Student: A tyrosine on a helix stands out at the site on our target, an RNA-binding protein. The target sequence is: MATLTLPLKSEYFEAIKQGEKREEFRLVTPYWRKRLEGRCYDSIELTCGYPKRDDLSRRLKRPWKGYRITTLTHPHFGDEPVQVYAINVEQ

The starting binder is an antibody Fv: VH: EVQLVESGGGLVQPDGSLRLSCAVSGYSSSDDFIMNWIRQTPGKGLEWVASVLDSGFTFYNPSVKGRITISRDGSKNTFYLQMNSLRAEDTAVYYCAKESLIRDILAFDVWGQGTLVTVSS VL: DIQLTQSPSSLSASVGDRVTITCRASKSLIEDLLNGLNWYQQKPGRAPKLLIYAASNLQSGVPSRFSGSGSGTHFTLTISSLQPEDFATYYCQQFLLDPETFGQGTKVEIK

This is the structural model for those sequences.
């Protein structure tokens, strides 16, 4: 069974936990293309930073529901529109 | 320990075709890796050509799209590079290389010894 | 394509010397995903060998005299005390934008 693990900043982790954030974004890069395209996952694990393995309070496990590719502008990625994977992180 | 051995290189005429093979041994079934072809010329250096995942999904350098196909057999022990419509610029040593996903990092951690393809005028 | 330009193109050095090689990227490699640059060593007639991944991480089995640093557009590979087996060509390689690309190489020769 394959799990995709995504480390997050605490504010994004909490927003996902509270149901306020439904997608997690990653730039379209060789790494993410090869990690996401043509792969089958069963679940996704979201972490608050890089917790120790037994720190379950900083981990969320969700079903894998895929991704879409879209263009957005976000301060984290600069001022220009960028192409991203929008990974579904809903329960 | 993973070992890679290329074969199938040789002299070929322009517009000709050639199939390279990469034999893979010593991997664990739990390894998560990507197989690649990388070529090297004295003038242009190292150039990534193509990748194939365990799933059979493929990626190509735009410079070779439409002329080159990467594939694998069902056992994952042999990987191929089919090259068609060959040109002088395709003359190179062709390496197969294992690419590892290491904590959000891609790196070519195991390489074969290479096989020479020469496209004569 | 991201161009990686290495400096110098070649150098001559003696055993025991400290050697520094630079790699400059045509676009910033800054990303929340880490520094997307690797270093390889290639001896004549042989395939490249991974030395450093993600700018500063030493590959298993690589001697500790090799180190990497840098971020953004400027990266360095350092050999703290050159050994006879280190005479080779060194390449940087990036994996942040498609296609993955390599630098043109830096040849290190015995003086």
């Amino acid at each position: 069974m394959a799990t995709l693990t995504l480390p997050l900043k605490s504010e994004y982790f909490e927003a996902i936990k509270q149901g306020e954030k439904r997608e997690e974004f990653r730039l379209v890069t060789p790494y993410w293309r090869k990690r996401l395209e043509g792969r089958c996952y069963d679940s996704i694990e979201l972490t608050c930073g890089y917790p120790k393995r037994d720190d379950l309070s900083r981990r969320l496990k969700r079903p894998w529901k895929g991704y879409r590719i879209t263009t957005l502008t976000h301060p984290h990625f600069g001022d220009e529109p960028v192409q991203v994977y929008a990974i579904n992180v809903e329960q | 320990e993973v070992q890679l051995v290329e074969s199938g290189g040789g002299l070929v005429q322009p517009d000709g075709s050639l199939r390279l093979s990469c034999a893979v041994s010593g991997y664990s079934s739990s390894d998560d890796f990507i197989m690649n072809w990388i070529r090297q010329t004295p003038g242009k250096g190292l150039e990534w050509v193509a990748s194939v995942l365990d799933s059979g999904f493929t990626f190509y350098n735009p410079s070779v799209k439409g002329r080159i196909t990467i594939s694998r057999d069902g056992s994952k022990n042999t990987f191929y590079l089919q090259m068609n419509s060959l040109r002088a610029e395709d003359t190179a040593v062709y390496y197969c290389a294992k690419e590892s996903l290491i904590r959000d990092i891609l790196a070519f951690d195991v390489w074969g010894q290479g096989t020479l393809v020469t496209v004569s005028s | 394509d991201i161009q990686l330009t290495q400096s110098p193109s070649s150098l001559s050095a003696s055993v025991g010397d400290r050697v520094t090689i630079t790699c400059r990227a045509s676009k910033s490699l800054i990303e929340d995903l880490l520094n997307g640059l690797n270093w390889y060593q290639q001896k004549p007639g042989r395939a490249p060998k991974l030395l450093i991944y993600a700018a500063s991480n030493l590959q298993s089995g690589v001697p500790s005299r090799f180190s990497g640093s840098g971020s953004g557009t400027h990266f360095t590979l350092t050999i703290s005390s050159l050994q006879p087996e280190d005479f080779a060509t060194y390449y940087c390689q990036q994996f942040l934008l498609d296609p993955e690309t390599f630098g043109q190489g830096t040849k290190v020769e015995i003086k």

Tutor: Every structure and outcome here comes from computational prediction, not from an assay. HC and LC mark the binder's heavy and light chains, each numbered sequentially. That tyrosine, target Y31, starts against HC L101, HC D104 and HC L106. Nearby, target R33, K34, R35 and R39 form salt bridges with acidic binder residues.

Student: Is the mutant with HC L101D, HC D104I and LC D32Q a stronger or weaker binder than the start?

Tutor: Weaker, by prediction. Originally, both HC residues touch target Y31, HC D104 also hydrogen-bonds to it and pairs with target R35, and LC D32 hydrogen-bonds to target H76. Isoleucine cannot keep the aspartate's polar bonds, but the mutant has no reliable placement, and no single substitution can be blamed.

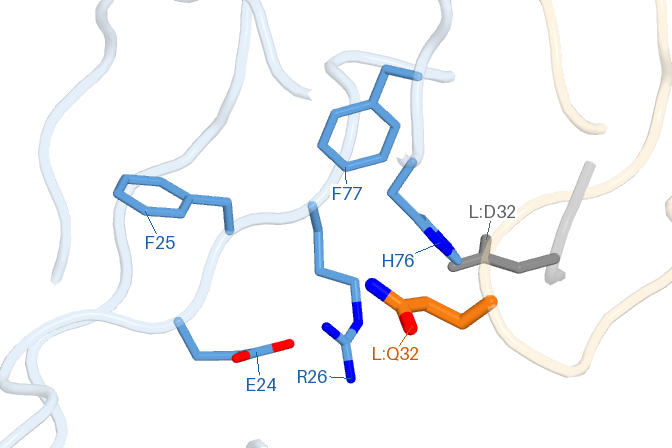
LC D32Q near target E24, R26 and H76, with the old side chain gray, the new one orange and target residues blue. Dashes in these pictures mark polar contacts in a single prediction; only those that persist from model to model count as bonds in the text.

Student: If we make LC L96S, do we lose affinity?

Tutor: Yes, predicted affinity falls. This CDR-L3 leucine only grazes target T29 and P30, and with serine the binding geometry is uncertain. Such faint contacts explain little, though the nonpolar bulk may support the loop.

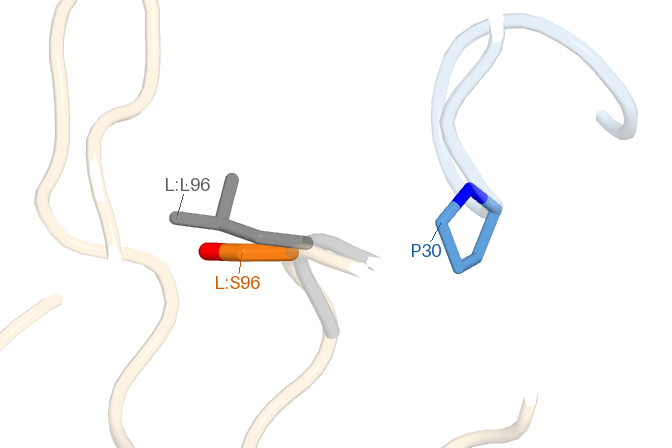
LC L96S, overlaid on the earlier pose, beside target P30.

Student: Which direction does binding move with HC F57L, LC D32Y and LC D98I?

Tutor: Sharply upward in the prediction, making this the current lead. In CDR-L1, LC Y32 gives up the aspartate's bond to target H76, lies against target L8, K9 and R26, and hydrogen-bonds to the K9 backbone. A ring plausibly suits the leucine and the long carbon stems of those basic residues. LC I98 keeps contact with target P30 but loses the R33 salt bridge. HC L57 only brushes target R33 and E37, whereas phenylalanine rested on E37 and G38.

The whole binder also shifts. HC S55, HC L101 and HC R103 gain packing against target G38, R35 and Y50, respectively, while HC D104 loses a hydrogen bond to target Y31 and LC E100 leaves target P30. This mutant alone cannot divide the credit.

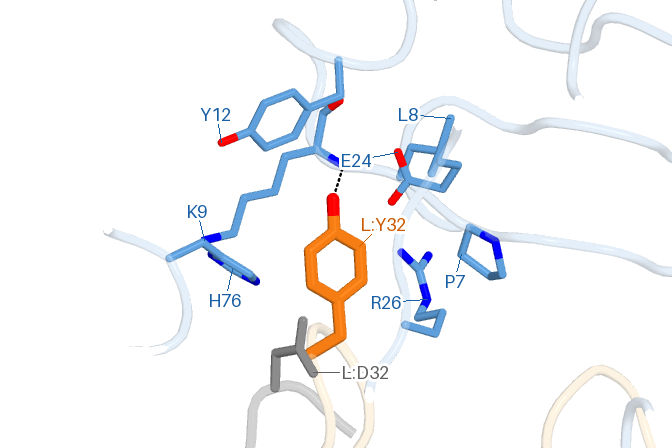
LC D32Y among target L8, K9, R26 and H76.

Student: Would you expect HC L106Q, LC E31F and LC L33W to help this binder engage the target?

Tutor: No, they are expected to hinder it severely. In the current lead, HC L106 touches target Y31 and K34, LC E31 touches target Y31 and hydrogen-bonds to W32, and LC L33 fits against target P7, L8, K9 and Y50. No dependable arrangement emerges for the mutant. Lost nonpolar contact, a lost bond or crowding by tryptophan could each contribute.

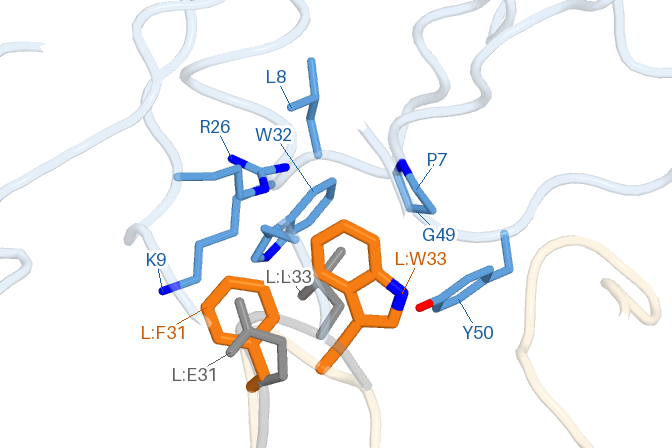
LC L33W and LC E31F, overlaid on the earlier pose, near target P7, K9, W32 and Y50.

Student: In what direction, if any, would LC Y32F, LC L33M and LC L34G move binding?

Tutor: Steeply downward, as modelled. This CDR-L1 stretch normally covers target P7 through K9, R26, Y50 and, through LC L34, target Y31. The mutant cannot be placed with confidence. Glycine removes a side chain and may loosen the loop, but its effect is mixed with the other two.

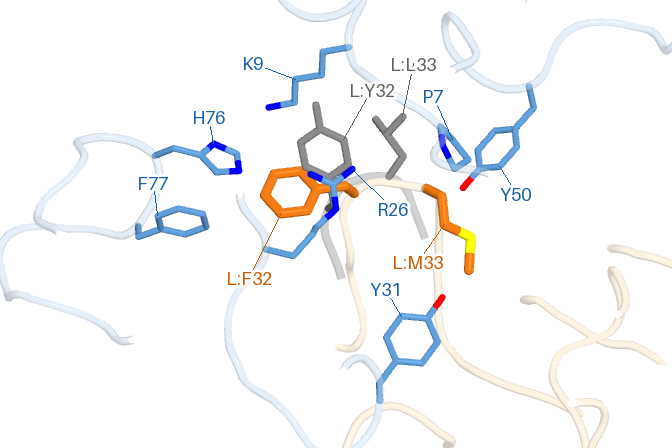
LC Y32F and LC L33M, overlaid on the earlier pose, near target P7, K9, R26 and Y50.

Student: Does LC L96K bring about stronger binding than that of the current lead?

Tutor: No, predicted binding weakens greatly. Since the shift, LC L96 lies against target Y31, and with lysine no clear binding mode remains. As serine also fared poorly, the position seems to need a nonpolar side chain.

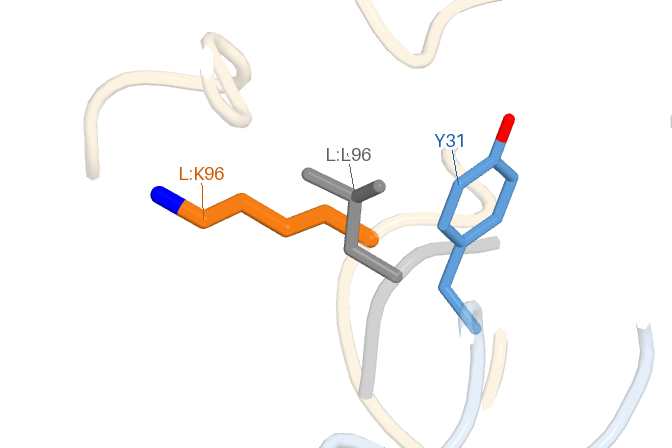
LC L96K beside target Y31.

Student: Is the LC Y32Q mutant a stronger or weaker binder?

Tutor: Much weaker, by prediction, and its contacts are too uncertain to read. Glutamine can form hydrogen bonds, but probably cannot replace the broad ring that tyrosine lays against target L8, K9 and R26.

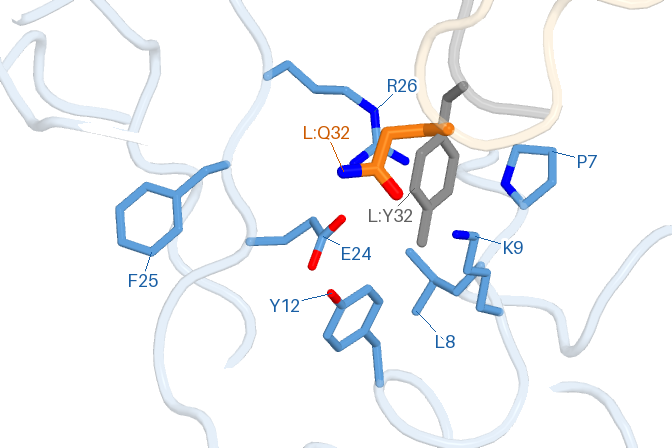
LC Y32Q among target L8, K9, Y12 and R26.

Student: If we make HC I105V, do we lose affinity?

Tutor: No, we gain predicted affinity, and this mutant becomes the current lead. Neither isoleucine nor the smaller valine at this CDR-H3 position touches the target consistently, so contacts do not explain the gain. Perhaps the loop settles more easily.

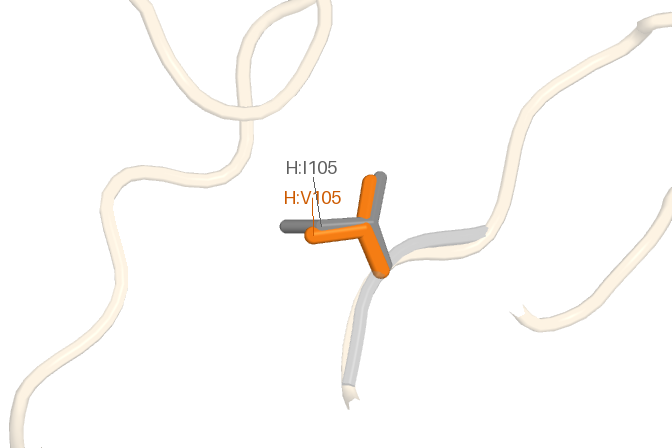
HC I105V, with no target residue close enough to draw.

Student: Which direction does binding move with HC R103Y, HC D104Y and HC L106W?

Tutor: Far downward in the prediction. HC Y103 trades arginine's contact with target Y50 for a glancing one with R53. HC Y104 keeps the aspartate's contacts with target P7 and Y50 and a backbone hydrogen bond to Y31, and adds T5, but loses the hydrogen bond to Y50. HC W106 adds target R35 to Y31 and K34. Meanwhile, LC E31 loses its Y31 contact and W32 bond on the target, and LC Y32 leaves target L8. A bulkier CDR-H3 may disturb the light chain's fit.

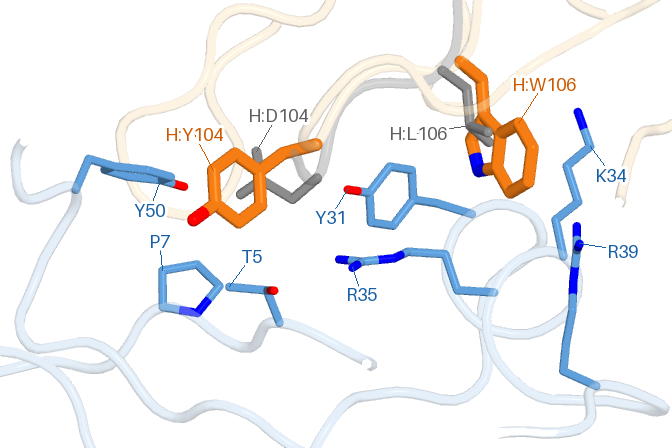
HC D104Y and HC L106W near target P7, Y31, K34, R35 and Y50.

Student: Would you expect HC D32Y, HC L101V and LC F95H to help engagement?

Tutor: No, they are expected to hinder it. HC V101 still meets target R35, and LC H95 still meets target Y31. In CDR-H1, HC Y32 touches target R39 but cannot keep the aspartate's salt bridge. That is a plausible cost, though the smaller valine or more polar histidine could also matter.

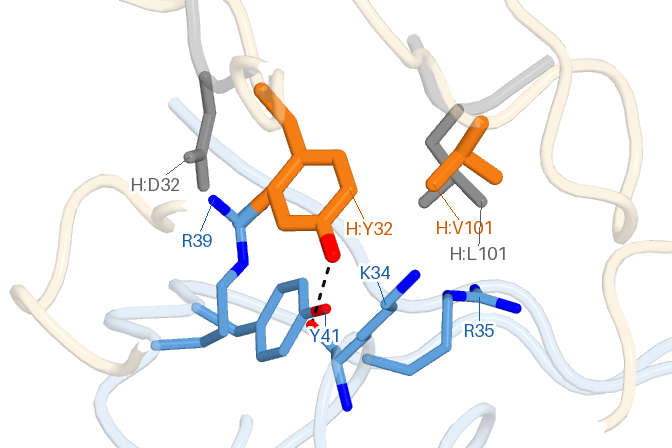
HC D32Y and HC L101V near target K34, R35 and R39.

Student: In what direction, if any, would HC L57N, HC D104Y and LC L34V move binding?

Tutor: Strongly downward, as computed, with no trustworthy structure for the complex. HC L57 has only marginal contacts to lose, but HC D104 hydrogen-bonds to target Y50, and LC L34 leans on target Y31. Enlarging the former and shortening the latter may disrupt both contacts.

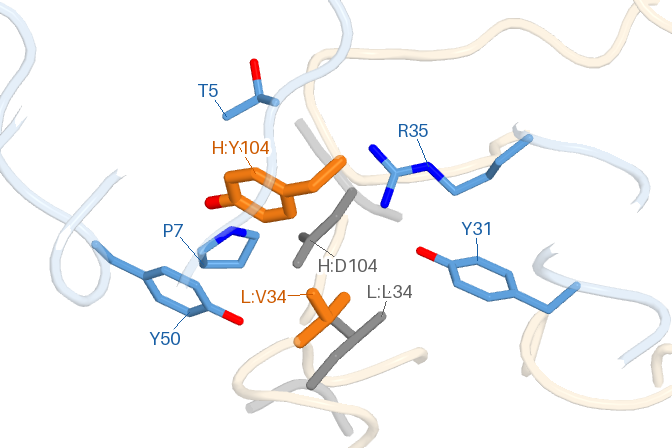
HC D104Y and LC L34V near target P7, Y31 and Y50.

Student: Does HC F59L bring about stronger binding?

Tutor: No, modelled binding weakens. This CDR-H2 phenylalanine spans target R33 and K34, while leucine reaches only K34. HC L57 picks up target R33, but HC L53 loses target K34. The ring seems better at covering both side chains.

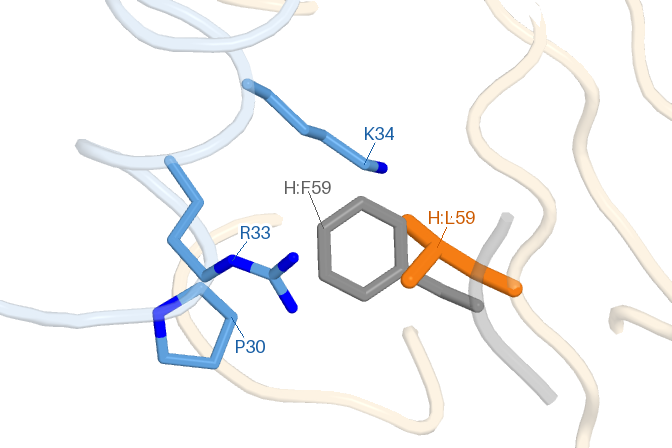
HC F59L beside target P30, R33 and K34.

Student: Is the HC L57F mutant stronger or weaker than the current lead?

Tutor: Weaker, by prediction. Leucine skims target R33 and E37, whereas the restored phenylalanine finds no lasting contact, and HC L53 again loses target K34. This reversal isolates one of the earlier substitutions and suggests that leucine suits the shifted pose better.

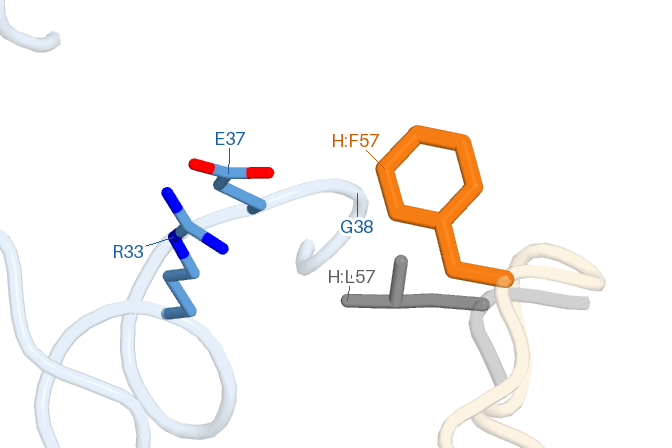
HC L57F near target R33, E37 and G38.

Student: If we make LC L33V, do we lose affinity?

Tutor: Yes, computed affinity falls. Valine keeps target P7, K9 and Y50, but loses leucine's contact with L8 and the backbone hydrogen bond to Y50. HC L57 gains packing against target R33 without making up the difference. Valine is probably too short to fill this spot.

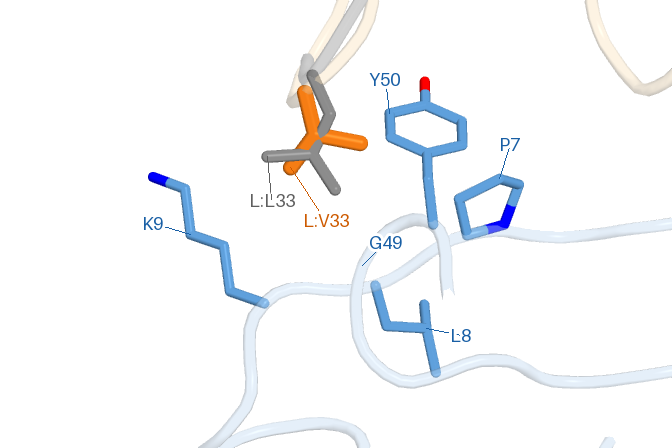
LC L33V among target P7, L8, K9 and Y50.

Student: Which direction does binding move with HC I34V, HC L53E and LC L34Q?

Tutor: A long way downward in the prediction. HC I34 and HC L53 normally flank target K34, and LC L34 touches target Y31. The mutant's placement is unresolved, so we can only infer that smaller or more polar side chains cover this helix poorly.

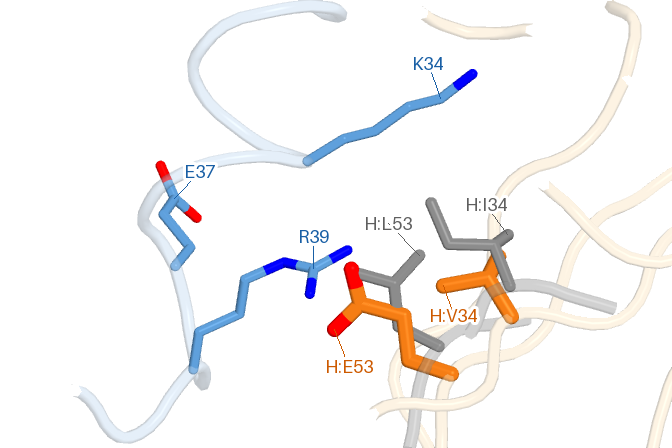
HC L53E and HC I34V, overlaid on the earlier pose, near target K34, E37 and R39.

Student: Would you expect HC D104K to help engagement?

Tutor: No, it is predicted to hinder it badly, leaving no convincing pose. Aspartate fits against target P7 and Y50, with a hydrogen bond to Y50 and a backbone one to Y31. Lysine is longer and reverses the charge near target R35, so both fit and repulsion may be at work.

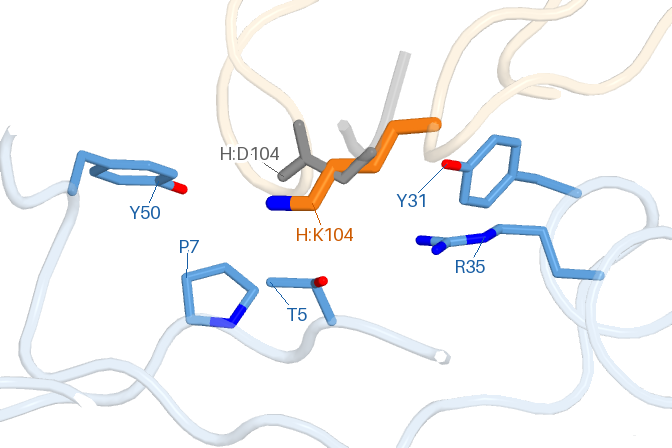
HC D104K near target P7, Y31, R35 and Y50.

Student: In what direction, if any, would LC Y32F move binding?

Tutor: Downward, as modelled. Phenylalanine keeps target L8, K9 and R26 and adds Y12, but without the hydroxyl it loses the hydrogen bond to the K9 backbone. The setback is smaller than with glutamine, suggesting that both ring and hydroxyl contribute.

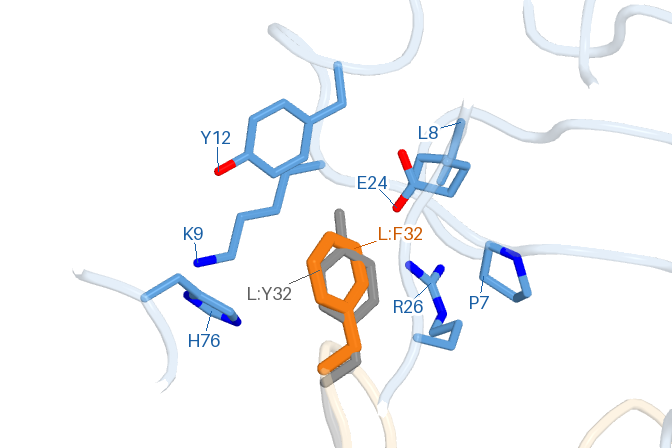
LC Y32F among target L8, K9, Y12 and R26.

Student: Which design is best overall?

Tutor: The one carrying HC F57L, HC I105V, LC D32Y and LC D98I. It has a confidently modelled interface and is predicted to bind far better than the start. Its sequence is: VH: EVQLVESGGGLVQPDGSLRLSCAVSGYSSSDDFIMNWIRQTPGKGLEWVASVLDSGLTFYNPSVKGRITISRDGSKNTFYLQMNSLRAEDTAVYYCAKESLIRDVLAFDVWGQGTLVTVSS VL: DIQLTQSPSSLSASVGDRVTITCRASKSLIEYLLNGLNWYQQKPGRAPKLLIYAASNLQSGVPSRFSGSGSGTHFTLTISSLQPEDFATYYCQQFLLIPETFGQGTKVEIK

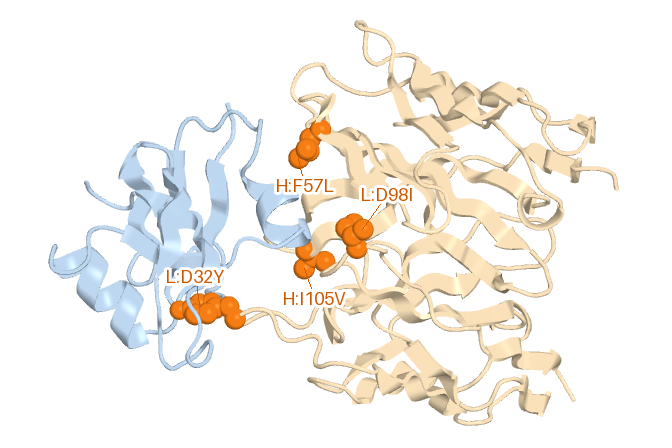
The final complex, with the target pale blue, the binder pale orange and side chains that differ from the start as orange spheres.

Student: So what does this target want from a binder?

Tutor: The predictions favor a largely nonpolar surround for target Y31, supplied by HC L106, LC L34, LC F95 and LC L96, with LC E31 bonding to neighboring target W32. Along target P7 through K9, they favor the ring and hydroxyl of LC Y32 and the reach of LC L33. Beside target Y50, they favor the small, acidic HC D104.

On the basic patch, the favored design pairs HC E99 and LC E100 with target K34, and HC D32 with target R39, while aromatic HC F59 covers target R33 and K34. At the margins, the smaller HC L57 and HC V105 are preferred.

The predictions argue against polar replacements for LC L96, positive charge in place of HC D104, trimming LC Y32, LC L33 or HC F59, and loading CDR-H3 with several aromatic rings. Preferences at positions changed only in combination, or never changed, remain less certain.